Researcher: The surface in question is a mostly helical face of the Streptococcus Enterocin A Immunity protein, where lysine and arginine lie among hydrophobic side chains. A nanobody covers it, and both chains are numbered sequentially, without an antibody scheme.

The target is: MGKLVKEDLLNNVYDLVLSAETKEEERQVLLVFKNAVEAGKDFDKSVEKLASDLRKIGVKNISEKTKMSPNVNDFYKKISSYGLFEENLARGLAATGVIFH

The starting nanobody is: EVQLVESGGGLVQPGGSLRLSCAASGFTFYPADIIGWVRRAPGKGEELVAYIVPYDGETDYADSVKGRFTISADISKNTAYLQMNSLRVEDTAVYYCAKLELDVPDDSDHWGQGTLVTVSS

Co-folded model of the target and the binder:
């Protein structure tokens, strides 16, 4: 994953944290991510955790009949591709007959 | 045209098991896609019982089904599954498979027709 992609993701996080449209629960998980990266935590693992945290918010909203902020959802889709694309290439095993148990 | 088709519902006794299937057509699973099972029981609202992100294998469950239900996916078959064990009468519901859209929780979600699960003596 290129340096420009990492910088782009971080810039998106800064923009989302500052946006008035970002819901408070969404802002909190973005801040956890920002603080983790600033503390030197593994970037790829931090991105995976952020995607998971945002996903849990969005899923909870479904049962509450509310919605995730559109700009935060767009960002979620972007970061989901970041880690999953690389894992999917390494895990081409689904096409080779790996069976769920 | 995006379609989801549920199957595997039926009548079972308490303590029994069923496996639901959700076959997707008109799209392939993408990295951001979330496939969920939602149930609707008479007199109750909708409950999301489980979801999976097929690409990374992340799952989560409602507290009401944790330890009893297992969601899985097979990307090569474009299909998600819900294994339901230790079934209880309160699990009786129509179960829907859905491709979840997080920013628009209305008509833009793609839902199947539903499959009835009845848990009764």
């Amino acid at each position: 994953m290129g340096k420009l992609v990492k910088e782009d993701l971080l810039n998106n996080v800064y923009d989302l944290v500052l946006s008035a449209e970002t819901k408070e629960e969404e802002r909190q998980v973005l801040l956890v991510f920002k603080n983790a990266v600033e503390a030197g935590k593994d970037f790829d693992k931090s991105v995976e955790k952020l995607a998971s945290d945002l996903r849990k918010i969005g899923v909870k909203n479904i049962s509450e009949k509310t919605k995730m902020s559109p700009n935060v959802n767009d960002f979620y889709k972007k970061i989901s591709s970041y880690g999953l694309f690389e894992e999917n290439l390494a895990r081409g095993l689904a096409a080779t007959g790996v069976i769920f148990h | 045209e995006v379609q989801l088709v549920e199957s595997g519902g039926g009548l079972v006794q308490p303590g029994g098991s069923l496996r639901l299937s959700c076959a997707a057509s008109g799209f392939t699973f993408y990295p951001a896609d979330i496939i969920g099972w939602v149930r609707r029981a008479p007199g109750k609202g909708e409950e999301l019982v489980a979801y999976i992100v097929p690409y990374d294998g992340e799952t989560d469950y409602a507290d009401s089904v944790k330890g009893r239900f297992t969601i899985s996916a097979d990307i090569s078959k474009n299909t998600a599954y819900l294994q339901m064990n230790s079934l209880r009468v309160e699990d009786t519901a129509v179960y829907y498979c859905a491709k979840l859209e997080l920013d628009v929780p209305d008509d833009s979600d793609h839902w199947g027709q539903g499959t009835l699960v009845t848990v009764s003596s």

Modeller: The structures and binding outcomes here are all computed rather than measured. Each trial swaps binder residues in the best design so far, and only improvements carry forward.

Researcher: Is p.Val53Trp + p.Glu58Ile + p.Leu102Val predicted to be a help, a hindrance or neither?

Modeller: A large hindrance. Binder Val53 and Glu58, in CDR2, start against target Arg55, with the glutamate forming a salt bridge to it and a hydrogen bond to target Ser52. Isoleucine can make neither, but the variant has no reliable pose to show which swap matters.

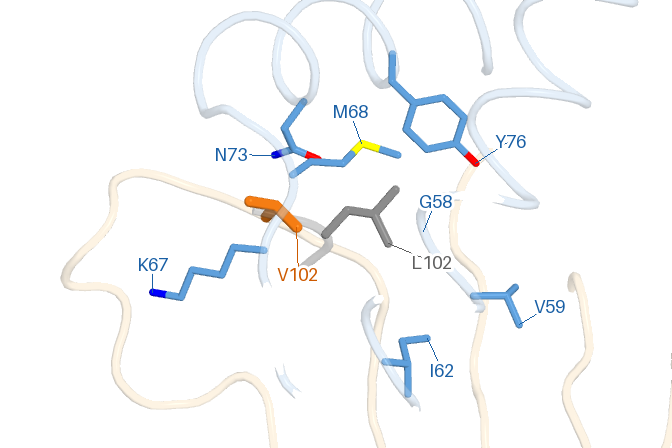
The p.Leu102Val swap, with the old side chain gray, the new one orange and target residues, including Gly58, Met68 and Tyr76, blue. These views use one predicted model apiece and draw its polar contacts as dashes; some don't hold up in repeat predictions, and the text doesn't count them.

Researcher: Is p.Leu102Val alone likely to gain or lose affinity?

Modeller: Likely to lose it. Binder Leu102, in CDR3, nestles against target Gly58, Met68 and Tyr76 and shares a backbone hydrogen bond with that methionine. The shorter valine may not reach as well, though its placement is uncertain.

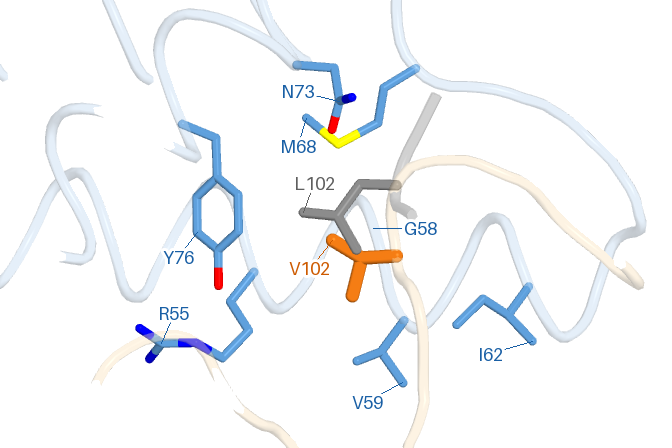
The p.Leu102Val swap among target Gly58, Met68 and Tyr76.

Researcher: Is predicted binding lost with p.Pro105Leu?

Modeller: No, it's gained, and the swap stays. In the binder's CDR3, Pro105 rests on target Lys67, while leucine reaches target Thr66 too. The extra packing may explain the gain.

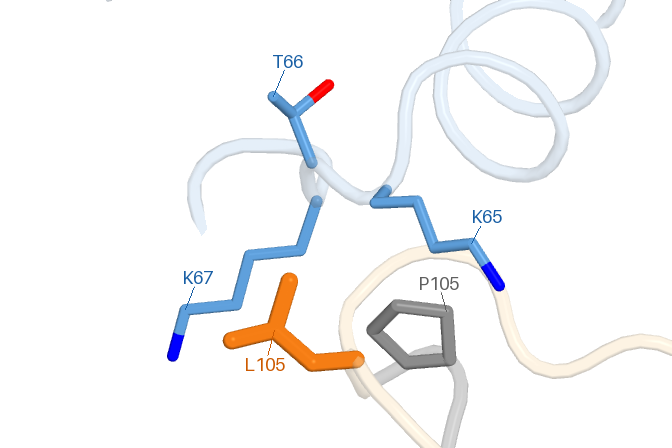
The p.Pro105Leu swap beside target Lys65, Thr66 and Lys67.

Researcher: Is the binder worse after p.Asp56Asn + p.Leu102Ile + p.Asp103Leu than the best design so far?

Modeller: Yes, it is predicted to bind worse. The swaps remove the charge pairing binder Asp56 with target Arg55 and the side-chain hydrogen bond from binder Asp103 to target Asn73. No dependable pose shows what replaces them.

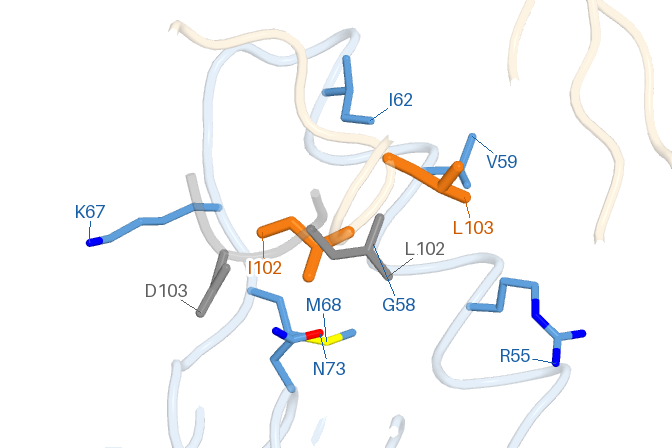
The p.Leu102Ile + p.Asp103Leu swaps laid onto the earlier pose, near target Met68 and Asn73.

Researcher: What is your verdict on p.Tyr55Ile + p.Leu102Ile + p.Leu105Pro?

Modeller: A predicted hindrance. Binder Tyr55 has no consistent contact here, but the other swaps alter leucines lying on target Tyr76 and Thr66, among others. Undoing the earlier gain may contribute, although the new arrangement is unresolved.

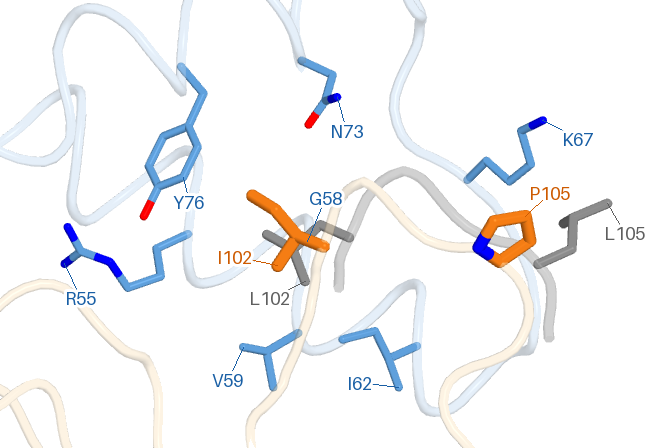
The p.Leu102Ile + p.Leu105Pro swaps near target Ile62, Lys67 and Tyr76.

Researcher: Assess the likely affinity of p.Thr28Val + p.Leu102Gln + p.Leu105His.

Modeller: Likely to fall sharply. Binder Thr28, in CDR1, has no lasting contact, whereas both leucines lie against the target. Their polar replacements probably cost more to take out of water, but no trustworthy pose supports that inference.

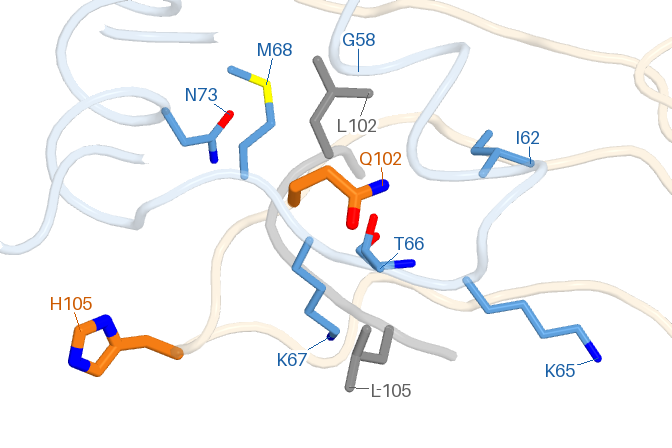
The p.Leu102Gln + p.Leu105His swaps near target Thr66, Lys67 and Met68.

Researcher: Is binding lost with p.Asp103Leu alone?

Modeller: Yes, predicted binding declines, and the variant cannot be placed reliably. Leucine's side chain cannot reproduce the aspartate's hydrogen bond to target Asn73, which suggests the bond is useful in this version of CDR3.

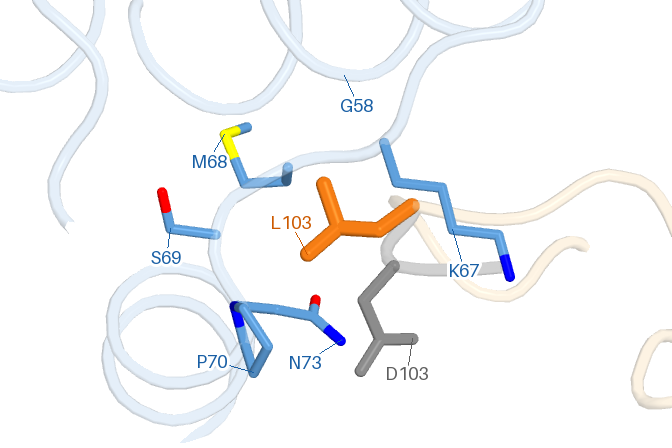
The p.Asp103Leu swap near target Met68, Pro70 and Asn73.

Researcher: Does p.Asp56Asn + p.Leu102Ile + p.Ser108Arg make a worse binder?

Modeller: No, it is predicted to bind better, and all three swaps carry forward. The pose shifts, and binder Asn56 lies on target Leu84, giving up the salt bridge to target Arg55. Binder Ile102 adds packing against that arginine but loses the backbone bond to target Met68. Binder Pro31 picks up target Phe85, and binder Ile34 picks up target Val59.

This hydrophobic packing may outweigh the lost bonds. Binder Arg108 replaces an unengaged serine and sits near the like charge of target Lys65, so its contacts explain no benefit.

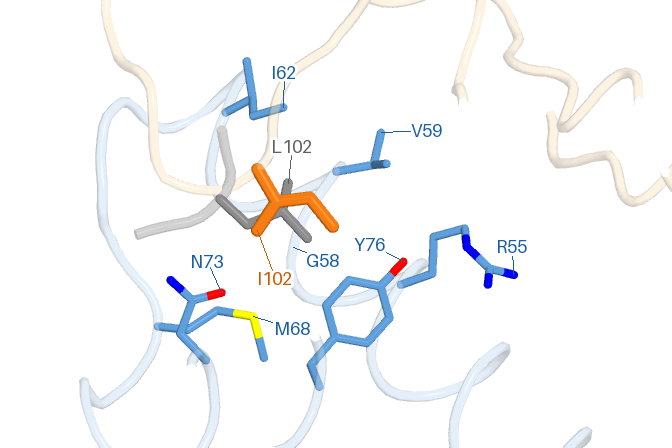
The p.Leu102Ile swap among target Arg55, Gly58, Met68 and Tyr76.

Researcher: Would p.Tyr30Gly + p.Glu101Asp + p.Asp103Leu help, hinder or do neither?

Modeller: Hinder greatly, by prediction. In a shifted pose, binder Asp101 gains a salt bridge to target Lys77. Binder Leu103 bonds to target Asn73 through its backbone but loses the aspartate's contacts with target Lys67 and Met68. Binder Tyr30 has no regular partner, though glycine might loosen CDR1. The contacts alone don't explain so large a drop.

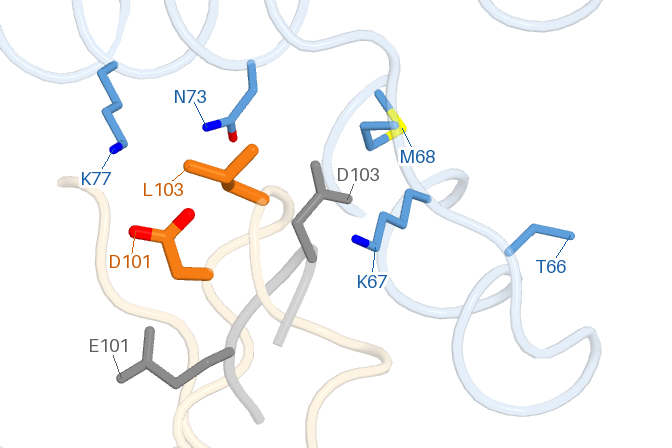
The p.Glu101Asp + p.Asp103Leu swaps near target Met68, Asn73 and Lys77.

Researcher: Should affinity rise or fall with p.Pro31Ile + p.Ile34Glu + p.Asp103Gln?

Modeller: It is expected to fall steeply. Beforehand, binder Pro31 sits on target Leu84 and Phe85, binder Ile34 on target Arg55 and Val59, and binder Asp103 bonds to target Met68 and Asn73. A charge beside the valine may be costly, but no credible pose emerges.

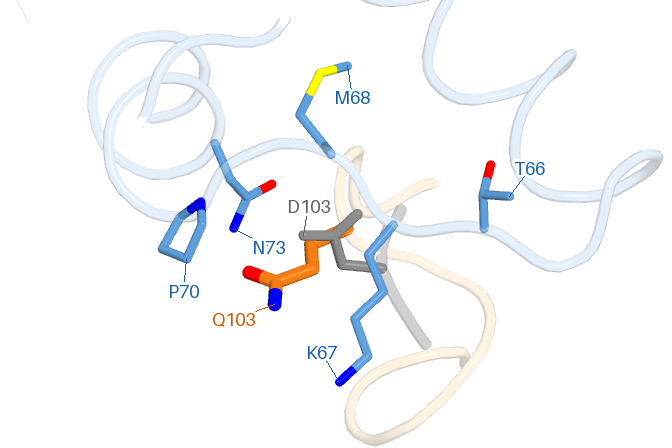
The p.Asp103Gln swap near target Lys67, Met68 and Asn73.

Researcher: Does p.Glu101Asp + p.Asp103Leu + p.Leu105Pro cost any binding?

Modeller: No, predicted binding improves, making this the best design so far. As the pose shifts, binder Leu103 trades the aspartate's side-chain bonds for a backbone bond to target Asn73 and packing against it and target Lys77. Binder Pro105 meets target Ile62 instead of Lys65, keeping Lys67, while binder residue 101 still only grazes target Ile62. Binder Leu48 and Leu100 also gain contact with target Val59.

Each of these swaps appears in an earlier losing trial, so their value seems to depend on the surrounding sequence.

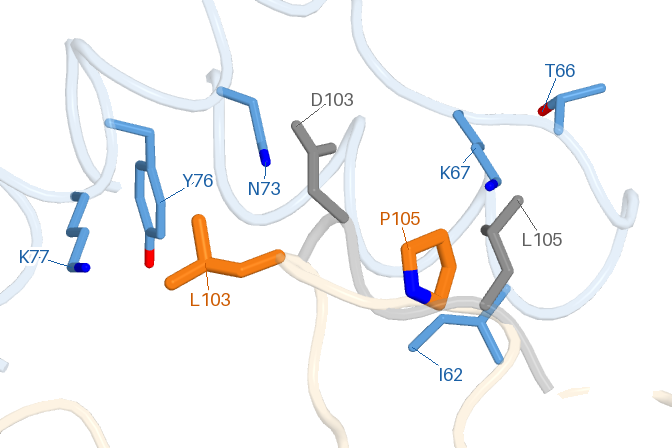
The p.Asp103Leu + p.Leu105Pro swaps near target Ile62, Asn73 and Lys77, with the old binder laid onto the new pose.

Researcher: Is the binder worse after p.Asp106Asn?

Modeller: Yes, far worse in the prediction. Binder Asp106, in CDR3, only brushes target Lys67, and asparagine skims target Ile62 and Lys65. Binder Tyr51 also loses target Arg55, and binder Leu100 loses target Val59. Since the swap preserves size but removes charge, attraction to the nearby lysines plausibly matters more than the light contact suggests.

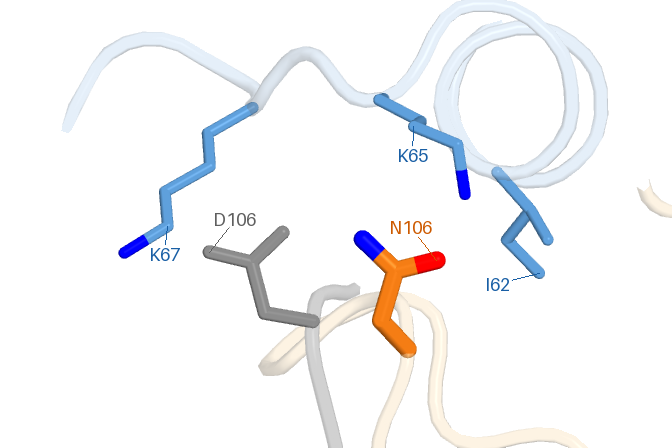
The p.Asp106Asn swap beside target Ile62, Lys65 and Lys67.

Researcher: Your verdict on p.Tyr55Ile + p.Ile102Leu + p.Leu103Asp?

Modeller: A computed hindrance. Binder residue 55 loses target Asn88, and the pose moves. Binder Leu102 regains the backbone bond to target Met68 but leaves target Arg55 and Val59, while binder Asp103 leaves target Lys77. The restored bond apparently cannot make up for the lost packing.

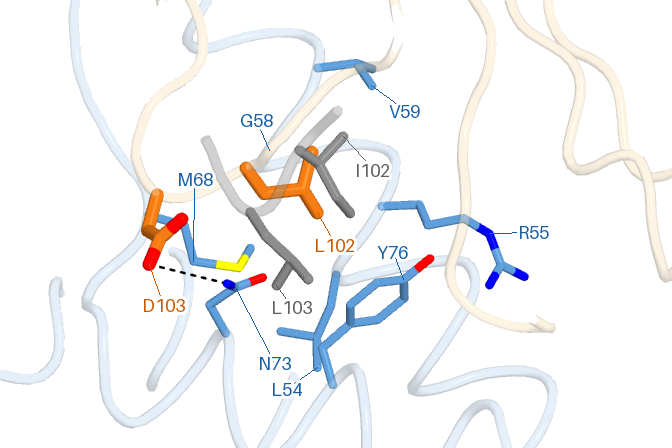
The p.Ile102Leu + p.Leu103Asp swaps near target Val59, Met68 and Asn73.

Researcher: Is p.Asn56Asp + p.Asp101Glu + p.Ile102Phe likely to gain or lose affinity?

Modeller: Likely to lose it. Binder Asp56 recovers its salt bridge to target Arg55, binder Phe102 adds target Ile62 and Met68, and binder Glu101 changes little. However, the pose shifts, and binder residues 31 and 56 leave target Leu84. Local gains may come at the expense of fit elsewhere.

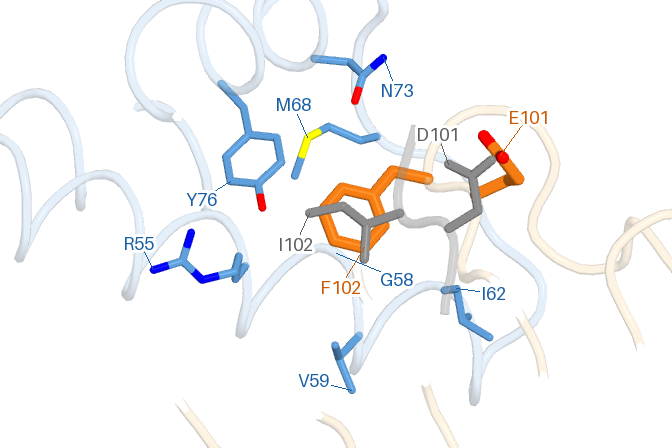
The p.Asp101Glu + p.Ile102Phe swaps near target Ile62, Met68 and Tyr76.

Researcher: Is binding lost with p.Pro31Ala + p.Ile102Phe + p.Leu103Asp?

Modeller: Yes, modelled binding declines heavily. Binder Phe102 again broadens its contacts, and binder Asp103 forms a salt bridge with target Lys77. But in the altered pose, binder Ala31 touches target Ser81 instead of Leu84 and Phe85. Losing that hydrophobic contact may be part of the cost.

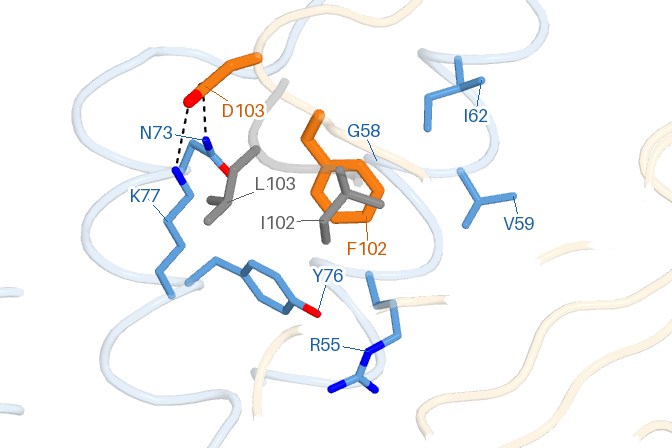
The p.Ile102Phe + p.Leu103Asp swaps near target Asn73, Tyr76 and Lys77.

Researcher: Is p.Ile102Phe + p.Leu103Asp + p.Arg108Ser worse than the best design so far?

Modeller: Yes, it is predicted to bind much worse. Serine removes a like charge near target Lys65, but binder Asp103 now approaches the negative target Asp74. As in the other phenylalanine variants, binder Ala32 loses target Ser80 and binder Leu100 loses target Val59. The bulky ring may displace the binder, though no trial isolates it.

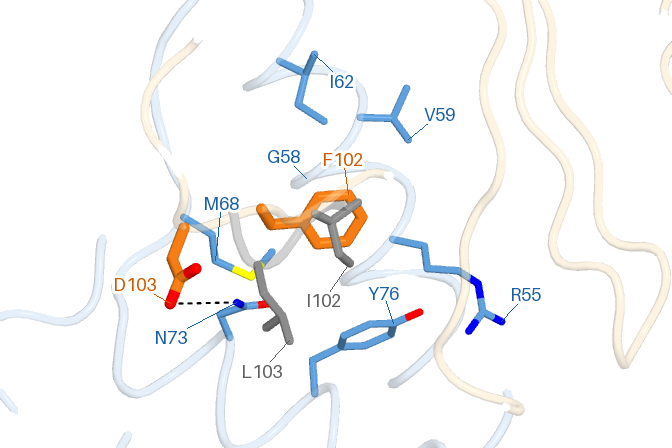
The p.Ile102Phe + p.Leu103Asp swaps among target Val59, Met68 and Asn73.

Researcher: Is p.Tyr55Trp + p.Asp101Glu + p.Val104Asn a help, a hindrance or neither?

Modeller: A predicted help, and the swaps are kept. In CDR2, binder Tyr55 touches only target Asn88, whereas tryptophan also spreads over target Leu84, Val98 and Ile99. Binder residue 101 still grazes target Ile62, and binder residue 104 remains unengaged. The larger ring covering hydrophobic surface is a plausible explanation, but its effect cannot be separated from the other swaps.

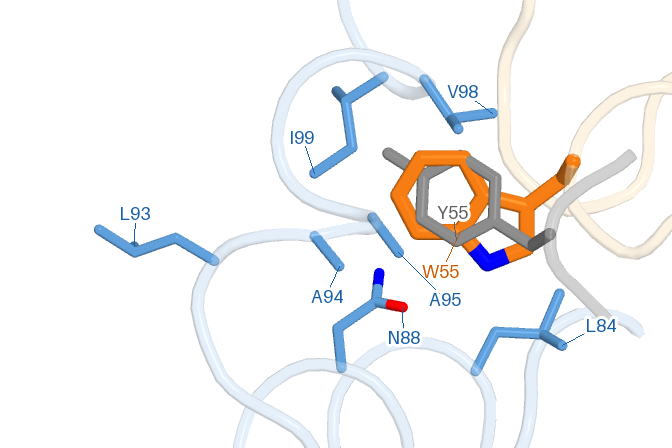
The p.Tyr55Trp swap beside target Leu84, Asn88, Val98 and Ile99.

Researcher: How do you assess affinity after p.Thr28Tyr + p.Ala32Val + p.Ile102His?

Modeller: A large loss is expected. Binder His102 abandons isoleucine's site around target Gly58, Val59 and Tyr76 for target Lys77, and binder Leu103 moves partly into the vacancy. Binder Val32 shifts from target Ser80 to Ser81, and binder residue 28 loses its faint touch on target His101. The rearrangement suggests that the vacated site prefers an aliphatic side chain.

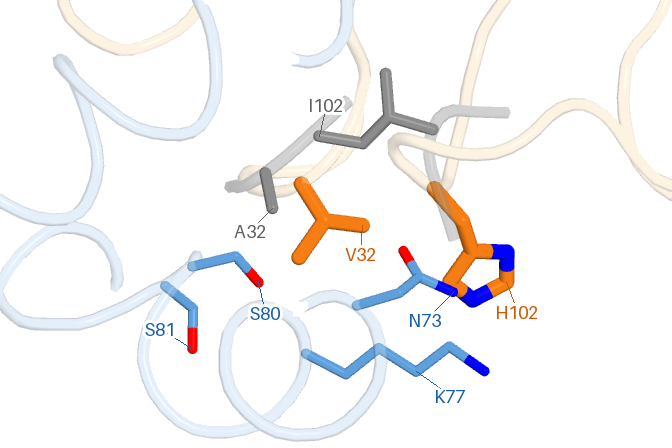
The p.Ala32Val + p.Ile102His swaps near target Lys77, Ser80 and Ser81, with the old binder laid onto the new pose.

Researcher: Is binding lost with p.Ile34Leu + p.Trp55Tyr + p.Glu58Asp?

Modeller: Yes, predicted binding drops greatly. Though conservative, the swaps reshape the side chain on target Val59, shrink the ring over target Val98 and Ile99, and shorten the acid reaching target Ser52 and Arg55. Shape and reach probably matter, but the pose is too uncertain to assign blame.

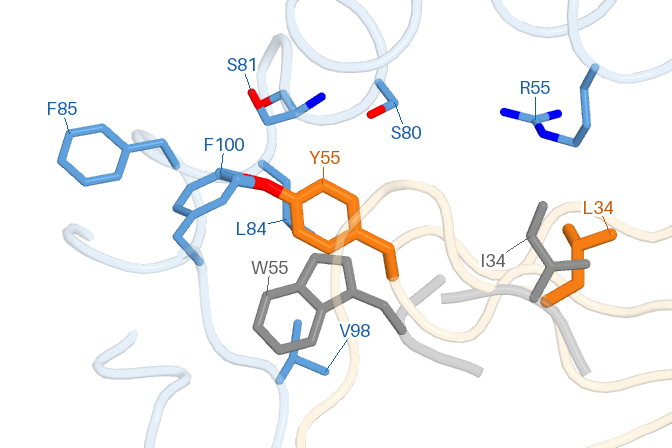
The p.Ile34Leu + p.Trp55Tyr swaps near target Arg55, Leu84 and Val98.

Researcher: Which design is best overall?

Modeller: The one carrying p.Tyr55Trp + p.Asp56Asn + p.Leu102Ile + p.Asp103Leu + p.Val104Asn + p.Ser108Arg relative to the start. It is predicted to bind far better than the starting nanobody, with moderate confidence in its interface.

Its sequence is: EVQLVESGGGLVQPGGSLRLSCAASGFTFYPADIIGWVRRAPGKGEELVAYIVPWNGETDYADSVKGRFTISADISKNTAYLQMNSLRVEDTAVYYCAKLEILNPDDRDHWGQGTLVTVSS

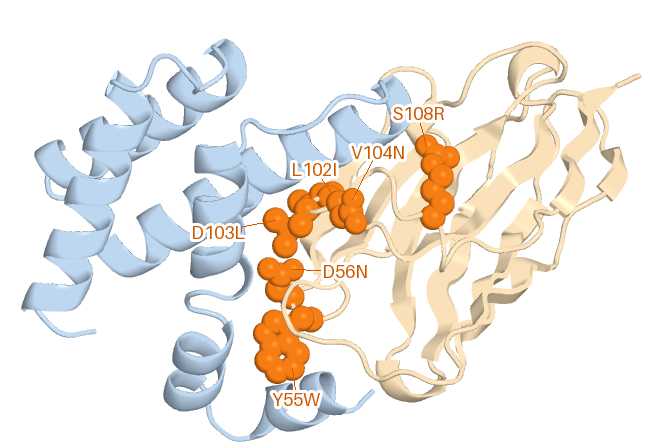
The whole final complex, with the target pale blue, the binder pale orange and side chains that differ from the start as orange spheres.

Researcher: What does this target want from a binder?

Modeller: The predictions favor hydrophobic coverage of two patches. Around target Val59, Ile62 and Tyr76, they favor a medium aliphatic side chain at binder position 102, here isoleucine, supported by binder Ile34, Leu48, Tyr51 and Leu100. Around target Leu84, Phe85, Val98 and Ile99, they favor binder Pro31 and a broad aromatic ring at binder position 55. Binder Leu103 and Pro105 suit the final pose, but their value depends on context.

They also favor well-placed acids: binder Glu58 reaching target Ser52 and Arg55, and binder Asp106, which ends in a salt bridge with target Lys67.

The clearest things to avoid, from single swaps, are neutralizing binder Asp106 and shortening binder residue 102 to valine. Combined swaps also argue against glutamine, histidine or phenylalanine at 102, and against gaining a local contact at the cost of packing across the rest of the face.